Antibody Fv variants against a response regulator receiver domain

A helical glutamate, surrounded by antibody loops, sat at the centre of the modelled site on the target, a response regulator receiver domain-containing protein from Hyphomicrobiales. All structures and mutation effects here came from computation, with nothing measured by experiment.

Target: MRILVVEDDPLIREFVVDALREEGHQVIHAADGEEALAWCKRKVAEVLVTDVKLPGKIDGWQIAEQCREHDPRLPVIYATGFSPVTPRPVAGSLVLQKPYHPDQVVAAIREMTGRKR

Starting Fv: VH: QVQLVQSGAEVKETGESLNISCKVSGNPSLSRSISWVRQMPGNGLEWMGRIRPYYGSPNYRPSFQGHVTISADKSTSTAYLQWRSLKASDTAMYYCARPTKAEINGTEIVAQFAIWGQGTMVTVSS VL: EIVMTQSPLTLPVTPGAPASISCRSSQSLLLSDGKNLLDWYLQKPGQSPQLLIYLASNRLSGVPDRFSGSGSGTDFTLKISRVEAEDVGVYYCMQFFDGRDFGQGTRLEIK

Co-folded model of the target and the binder:
Amino acid sequence: MRILVVEDDPLIREFVVDALREEGHQVIHAADGEEALAWCKRKVAEVLVTDVKLPGKIDGWQIAEQCREHDPRLPVIYATGFSPVTPRPVAGSLVLQKPYHPDQVVAAIREMTGRKR
Amino acid sequence: QVQLVQSGAEVKETGESLNISCKVSGNPSLSRSISWVRQMPGNGLEWMGRIRPYYGSPNYRPSFQGHVTISADKSTSTAYLQWRSLKASDTAMYYCARPTKAEINGTEIVAQFAIWGQGTMVTVSS
Amino acid sequence: EIVMTQSPLTLPVTPGAPASISCRSSQSLLLSDGKNLLDWYLQKPGQSPQLLIYLASNRLSGVPDRFSGSGSGTDFTLKISRVEAEDVGVYYCMQFFDGRDFGQGTRLEIK
């Protein structure tokens, strides 16, 4: 599947990307919300995996909401730590608590998509 | 450039413990998995499980869960396969293997088990 | 667990002749993007396995073009257009759609 991964930490991004690619996924990655939204406009992603807290003005809640405007049924997985912002997950999304193992992201995608047959 | 170097052959008796190793040389990524693959005498290949050295939590094929322990030392880029108490049926060749990057039409993908260790023969007499 | 079934289990071939090895999976290995999560490996006598074909049809760099992979879903084929002496060994398919499962292997022999 084509997966959009939004993560600003280059080491954590590499680890998540590697884990997803080992399961046969295509991975598009972004370091911030501006880059992520540019990908969402192209409607190339089948799943969104996003960190909640990101550099700049755009957080993971906003990314998911705006990507859902272009693709209302887009599966969304959030990675969250401590945040003073009130959570507002999109309908049917999953939330992973930091710290997480990249294989938890793999498992979450399998659960949400059923590895379309 | 990246190579997997395994520890030497072992001759053991039933009930003994064993720890065999697979060291990644070169400039390895700690996020890439290292898998263990068993080959019993005269038989095919069996995937046993894998580990990502940075994280240290293994994934097992269910039939191997609880029978072996897979671990890693990220500071040395080394994966381990361990038995608490060997059985004669553990006599086999053990390989480690890991993926590498590849591309198809400009899209980055991962080629499974593109790099293999030389194997560690384990012989367990009763 | 996905059961991987290879045929034949032993394949004697005259040098220069073509060879064909079948691999069948108990479940579809086809992803929504058209990729089949199946690899082919060769283990030559006394050696570690080596990857030949990834994602059903892609030759790894350095693999001779006489090797080709095809198929989709549950049925896959590895072909060798003209068998050479160095091709002797055991060929395995492997799925990675859910976990990792190898086929039982096909022993290629020169007769």
């Amino acid at each position: 599947m084509r997966i959009l991964v939004v993560e600003d930490d280059p080491l954590i991004r590499e680890f998540v990307v590697d884990a997803l690619r080992e399961e046969g996924h295509q991975v598009i990655h972004a370091a911030d919300g501006e880059e992520a939204l540019a990908w969402c406009k192209r409607k190339v992603a089948e799943v969104l995996v996003t960190d909640v807290k990101l550099p700049g003005k755009i957080d993971g809640w906003q990314i998911a909401e705006q990507c859902r405007e272009h693709d209302p049924r887009l599966p969304v997985i959030y990675a969250t730590g401590f945040s003073p912002v009130t959570p507002r997950p999109v309908a049917g999304s999953l939330v992973l608590q930091k710290p997480y193992h990249p294989d938890q992201v793999v498992a979450a995608i399998r659960e949400m998509t059923g590895r379309k047959r | 450039q990246v190579q997997l170097v395994q520890s030497g052959a072992e001759v053991k008796e039933t009930g003994e413990s064993l720890n065999i190793s697979c060291k990644v040389s070169g400039n390895p990524s700690l996020s890439r998995s290292i898998s263990w693959v068993r080959q019993m005498p005269g038989n095919g290949l069996e995937w046993m499980g894998r580990i990502r050295p940075y994280y240290g939590s293994p994934n097992y094929r269910p039939s191997f869960q609880g029978h072996v322990t897979i671990s890693a030392d990220k500071s040395t880029s080394t994966a381990y396969l361990q038995w608490r108490s060997l059985k004669a049926s553990d006599t086999a060749m053990y390989y480690c293997a890991r993926p590498t990057k590849a591309e198809i039409n400009g899209t980055e993908i991962v080629a499974q088990f593109a790099i293999w260790g030389q194997g560690t023969m384990v012989t367990v007499s009763s | 667990e996905i059961v991987m079934t290879q045929s034949p289990l032993t394949l004697p071939v005259t040098p220069g002749a073509p060879a064909s090895i079948s691999c069948r999976s108990s479940q579809s290995l086809l992803l929504s993007d058209g990729k089949n999560l199946l690899d082919w490996y060769l283990q030559k006598p006394g050696q570690s396995p080596q990857l030949l074909i990834y994602l059903a049809s892609n030759r790894l760099s350095g693999v001779p073009d006489r090797f080709s992979g095809s198929g989709s879903g549950t049925d896959f084929t590895l072909k060798i257009s003209r068998v050479e002496a160095e091709d002797v060994g055991v060929y395995y398919c492997m799925q990675f759609f859910d976990g990792r499962d190898f086929g039982q292997g096909t022993r290629l022999e020169i007769k």

Numbering is sequential along each chain and follows no antibody scheme. Binder residues carry VH or VL, and all others belong to the target.

At the start, that glutamate, E22, formed salt bridges with VH R50 and VH R52 and hydrogen bonds with VH S33. VH Y54 and VH Y55 lay against F15, while the VL loops reached G24, E46 and the arginines near the target's C-terminus. This design served as the first lead.

Variant 1. Together, VH S33->G, VH Y55->K, VH S57->D and VH P99->S were predicted to be strongly deleterious. Glycine kept only the backbone hydrogen bond to E22, and VH R50 lost its salt bridge there, although VH S99 traded packing for a hydrogen bond to the same glutamate. VH K55 held F15 and P102 but lost H101, and VH D57 only grazed H101 and D103. Disruption around E22 was a plausible cause, but no single mutation could be blamed.

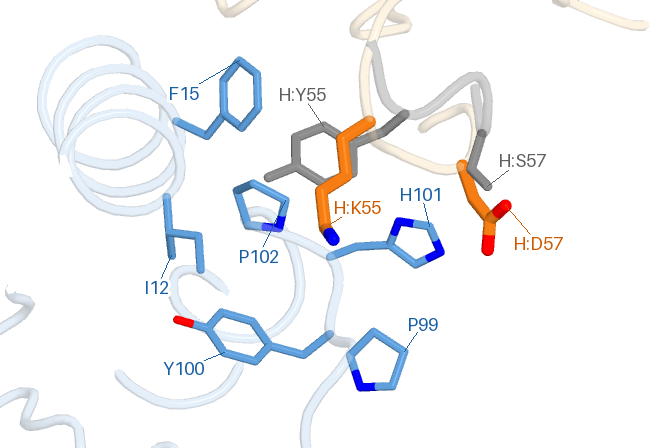
VH Y55->K and VH S57->D near target F15, H101 and P102, with old side chains in gray, new ones in orange and target residues in blue. Only one of the repeated predictions is pictured each time, with dashes for its possible hydrogen bonds; the text follows the consensus of the predictions, so the two can differ.

Variant 2. VH S33->W came out far behind the starting design in the prediction. Tryptophan packed against E22 and D103 and still hydrogen-bonded to E22, but the bond from its backbone was gone. VH R50 also lost its salt bridges to both acids, suggesting that the bulky ring crowded a charged network worth more than the added packing.

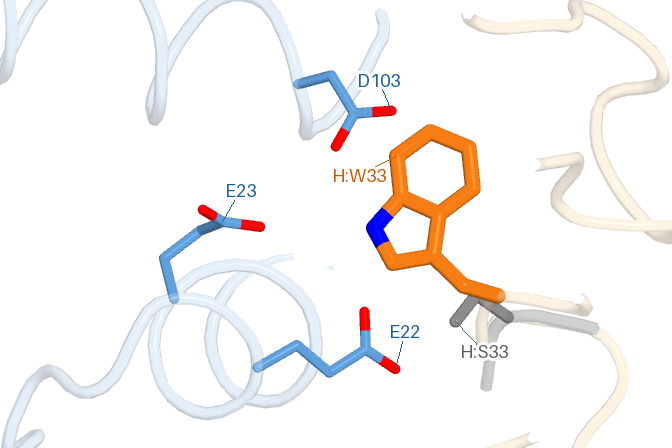
VH S33->W beside target E22, E23 and D103.

Variant 3. With VL L31->A, predicted binding was stronger, and this variant became the current lead. Leucine had rested on R115, whereas alanine met the terminal R117. VL S32 gained hydrogen bonds to the backbone of R117 and VL L37 packed against that residue, while VH E108 stopped packing on R21. The smaller side chain probably made room for the target's tail to settle along CDR-L1.

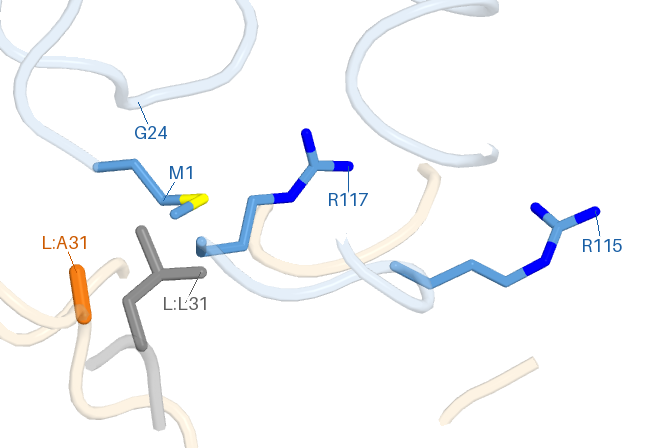
VL L31->A with target M1, G24, R115 and R117.

Variant 4. The combination of VH Y54->T, VH K101->R, VL D33->N and VL F96->L fell far behind the current lead in the prediction. VH T54 still touched F15, and both VL positions stayed in marginal contact. VH R101 formed salt bridges with E14 and D18, where lysine had only brushed D18, but it also approached the positive R21. That repulsion, or the loss of an aromatic ring beside F15, may have outweighed the gains.

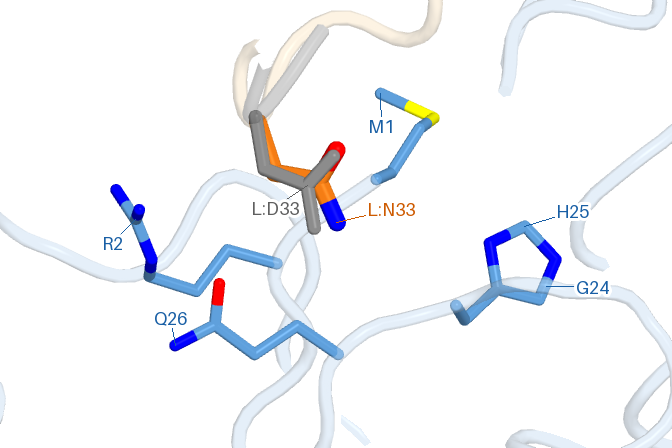
VL D33->N among target M1, R2, G24, H25 and Q26.

Variant 5. VH L30->I was predicted to be neutral and was not kept. Isoleucine packed against F15, which leucine had hardly reached, and VH S31 gained a hydrogen bond to E14. The contacts did not explain why these additions brought no benefit.

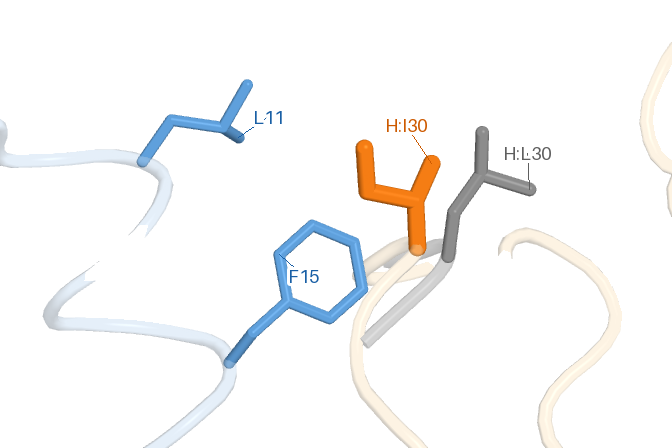
VH L30->I next to target L11 and F15.

Variant 6. Predicted binding was weaker with VH S33->Y. Tyrosine gave up serine's hydrogen bonds to E22 and bonded to D103 instead. VH R32 gained a salt bridge with E22, but VH S31 lost its bond to D18, and VH R50 came close to the like-charged R110. As with tryptophan, a large ring seemed to disturb a polar cluster that suited a small hydroxyl side chain.

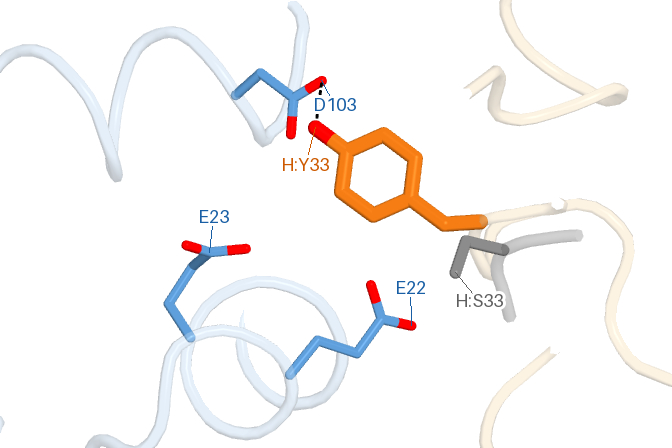
VH S33->Y with target E22, E23 and D103.

Variant 7. VL F97->G came out ahead in the prediction and joined VL A31 in the current lead. Phenylalanine had packed on R117 and bonded to it through the backbone. Glycine scarcely touched R117, which instead gained a hydrogen bond from the backbone of VL S28. Removing the ring may have let the tail sit more comfortably against CDR-L1.

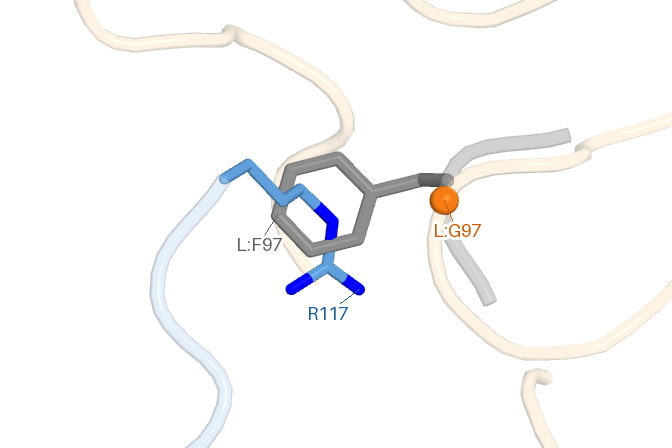
VL F97->G beside target R117.

Variant 8. VH L30->W, VH S31->R, VH S33->Q and VL F96->K were jointly predicted to be highly deleterious. The complex could not be modelled reliably, so the new contacts were unknown. In the current lead, VH S31 and VH S33 hydrogen-bonded to D18 and E22 respectively, while the other two positions made little contact. Enlarging both serines may have obstructed the approach to that helix.

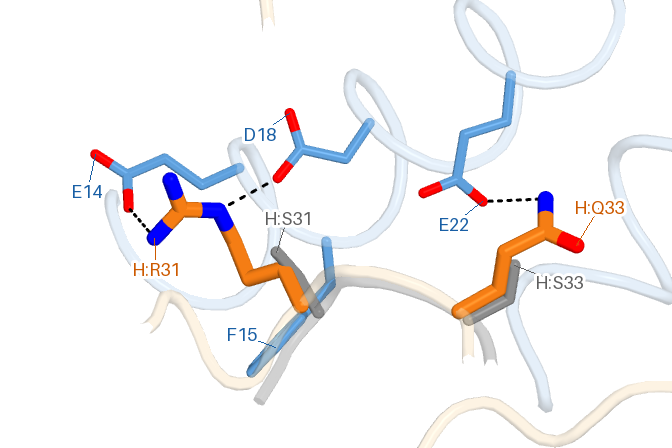
VH S31->R and VH S33->Q with target E14, F15, D18 and E22.

Variant 9. VH L30->I, now tried on the lead carrying VL G97, left predicted binding about the same and was set aside. A glancing contact with F15 became packing on both L11 and F15, and VH S29 and VH S31 gained hydrogen bonds to E14. Once more, extra contacts at this edge gave no clear advantage.

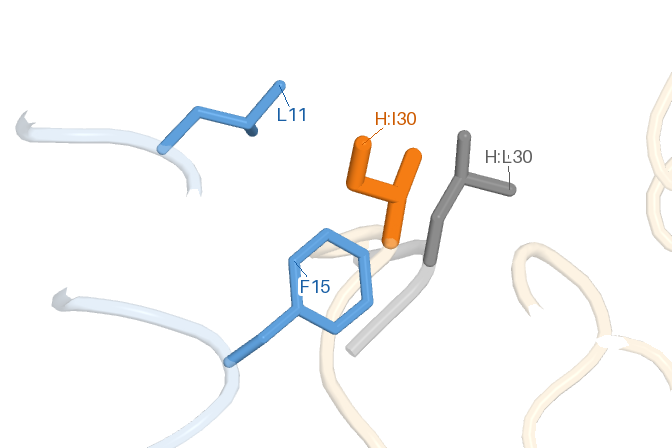
VH L30->I alongside target L11 and F15.

Variant 10. The set VH Y54->V, VH N59->K, VH E108->Q and VL R100->K finished about level with the current lead in the prediction and was not adopted. VH V54 stayed on F15, VH K59 remained peripheral, and VH Q108 replaced the salt bridge to R21 with hydrogen bonds. VL K100 lost arginine's salt bridge to E23 and its bond to the E22 backbone. New contacts elsewhere, with E14 and Q26, may have offset those losses.

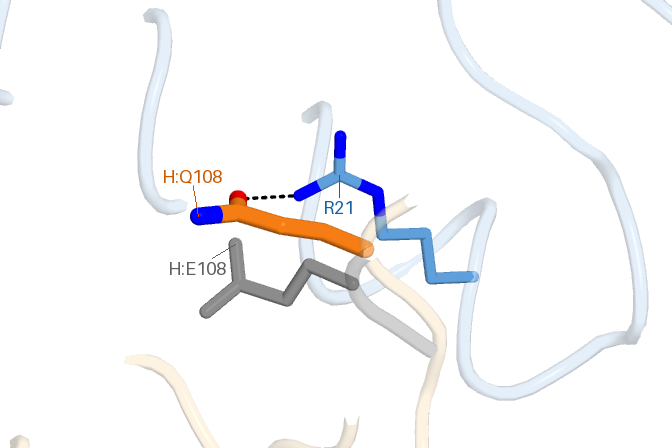
VH E108->Q next to target R21.

Variant 11. VH Y55->N was predicted to be deleterious. Tyrosine had spanned F15, H101 and P102, whereas asparagine reached only H101. New packing between VL F96 and G24 did not make up the difference. A short polar amide was probably a poor match for a patch built from rings.

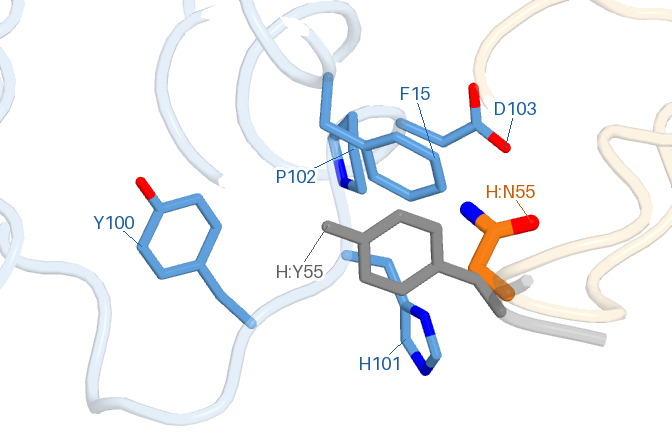
VH Y55->N near target F15, Y100, H101, P102 and D103.

Variant 12. VH R52->T gave weaker predicted binding than the current lead. Arginine had packed on A19 and D103 and formed salt bridges with E22 and D103, while threonine made no lasting contact. Linking these acids appeared to require both length and positive charge.

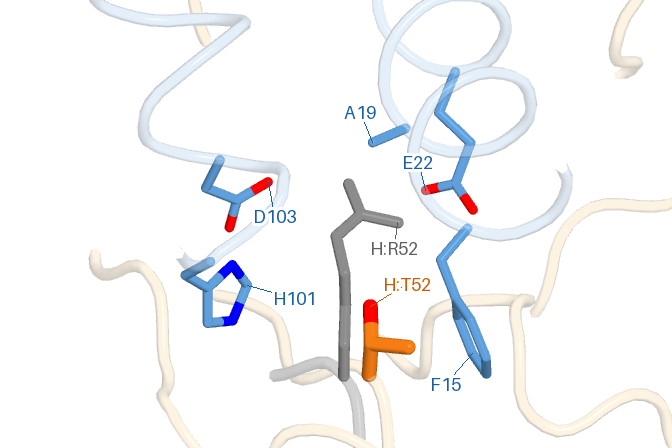
VH R52->T among target F15, A19, E22, H101 and D103.

Variant 13. The prediction for VL L37->I was neutral, so leucine stayed. Both isomers packed against G24 and R117, consistent with either aliphatic shape fitting here. An added hydrogen bond from the VL G97 backbone to R110 made no evident difference.

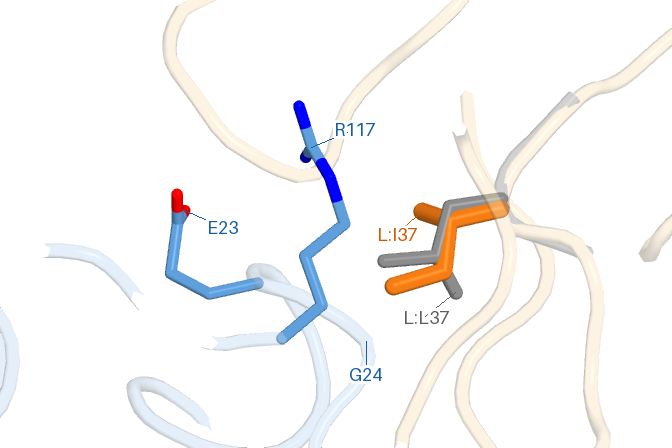
VL L37->I with target E23, G24 and R117.

Variant 14. VH Y55->F, VH E108->P, VH I109->V and VL D33->N were together predicted to be beneficial, and all were carried forward. VH F55 kept the contacts with F15, H101 and P102 without a hydroxyl. VH P108 exchanged the R21 salt bridge for packing, and VH position 109 had no steady contact before or after. Where aspartate had only skimmed R2 and Q26, VL N33 packed on M1, R2 and Q26 and hydrogen-bonded to the backbones of M1 and G24. An amide can donate such bonds, which may have helped. However, no mutation was isolated, and the same asparagine had made only faint contacts in variant 4.

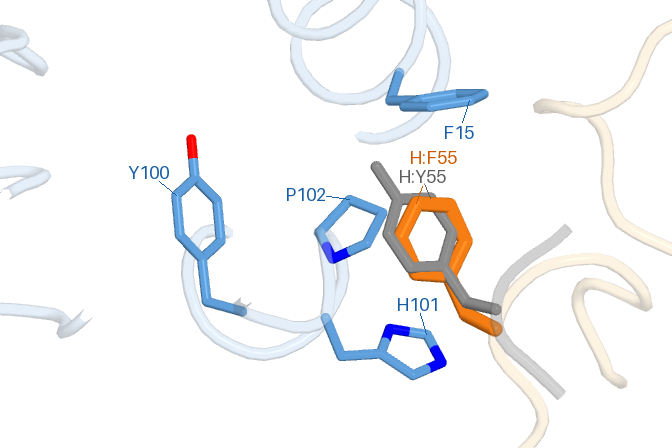
VH Y55->F beside target F15, Y100, H101 and P102.

Variant 14 was the best design overall, far ahead of the start in the prediction and with a confidently modelled interface. It carried VL L31->A, VL D33->N, VL F97->G, VH Y55->F, VH E108->P and VH I109->V.

Final Fv: VH: QVQLVQSGAEVKETGESLNISCKVSGNPSLSRSISWVRQMPGNGLEWMGRIRPYFGSPNYRPSFQGHVTISADKSTSTAYLQWRSLKASDTAMYYCARPTKAEINGTPVVAQFAIWGQGTMVTVSS VL: EIVMTQSPLTLPVTPGAPASISCRSSQSLLASNGKNLLDWYLQKPGQSPQLLIYLASNRLSGVPDRFSGSGSGTDFTLKISRVEAEDVGVYYCMQFGDGRDFGQGTRLEIK

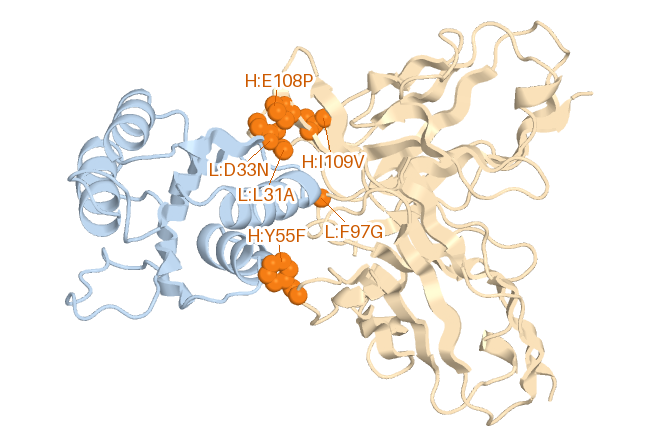
The whole final complex, with the target in pale blue, the binder in pale orange and side chains that differ from the start as orange spheres.

For this target, the predictions favored meeting the acidic cluster of E22, E23 and D103 with long, positive side chains, as VH R50 and VH R52 did, supported by a small hydrogen-bonding serine at VH 33. They favored an aromatic ring at VH 55 across F15, H101 and P102, and small residues at VL 31 and VL 97, apparently to accommodate R117. The best design also held D18 with VH S31, E23 with VL R100, and R110 and R115 with VL D98. An amide at VL 33 and proline at VH 108 were favored only as part of a group.

The predictions argued against bulk at VH 33 and against short polar replacements at VH 52 or VH 55. Added contacts alone were a poor guide: extra packing at VH 30 was neutral, while trimming side chains near the target's tail strengthened predicted binding.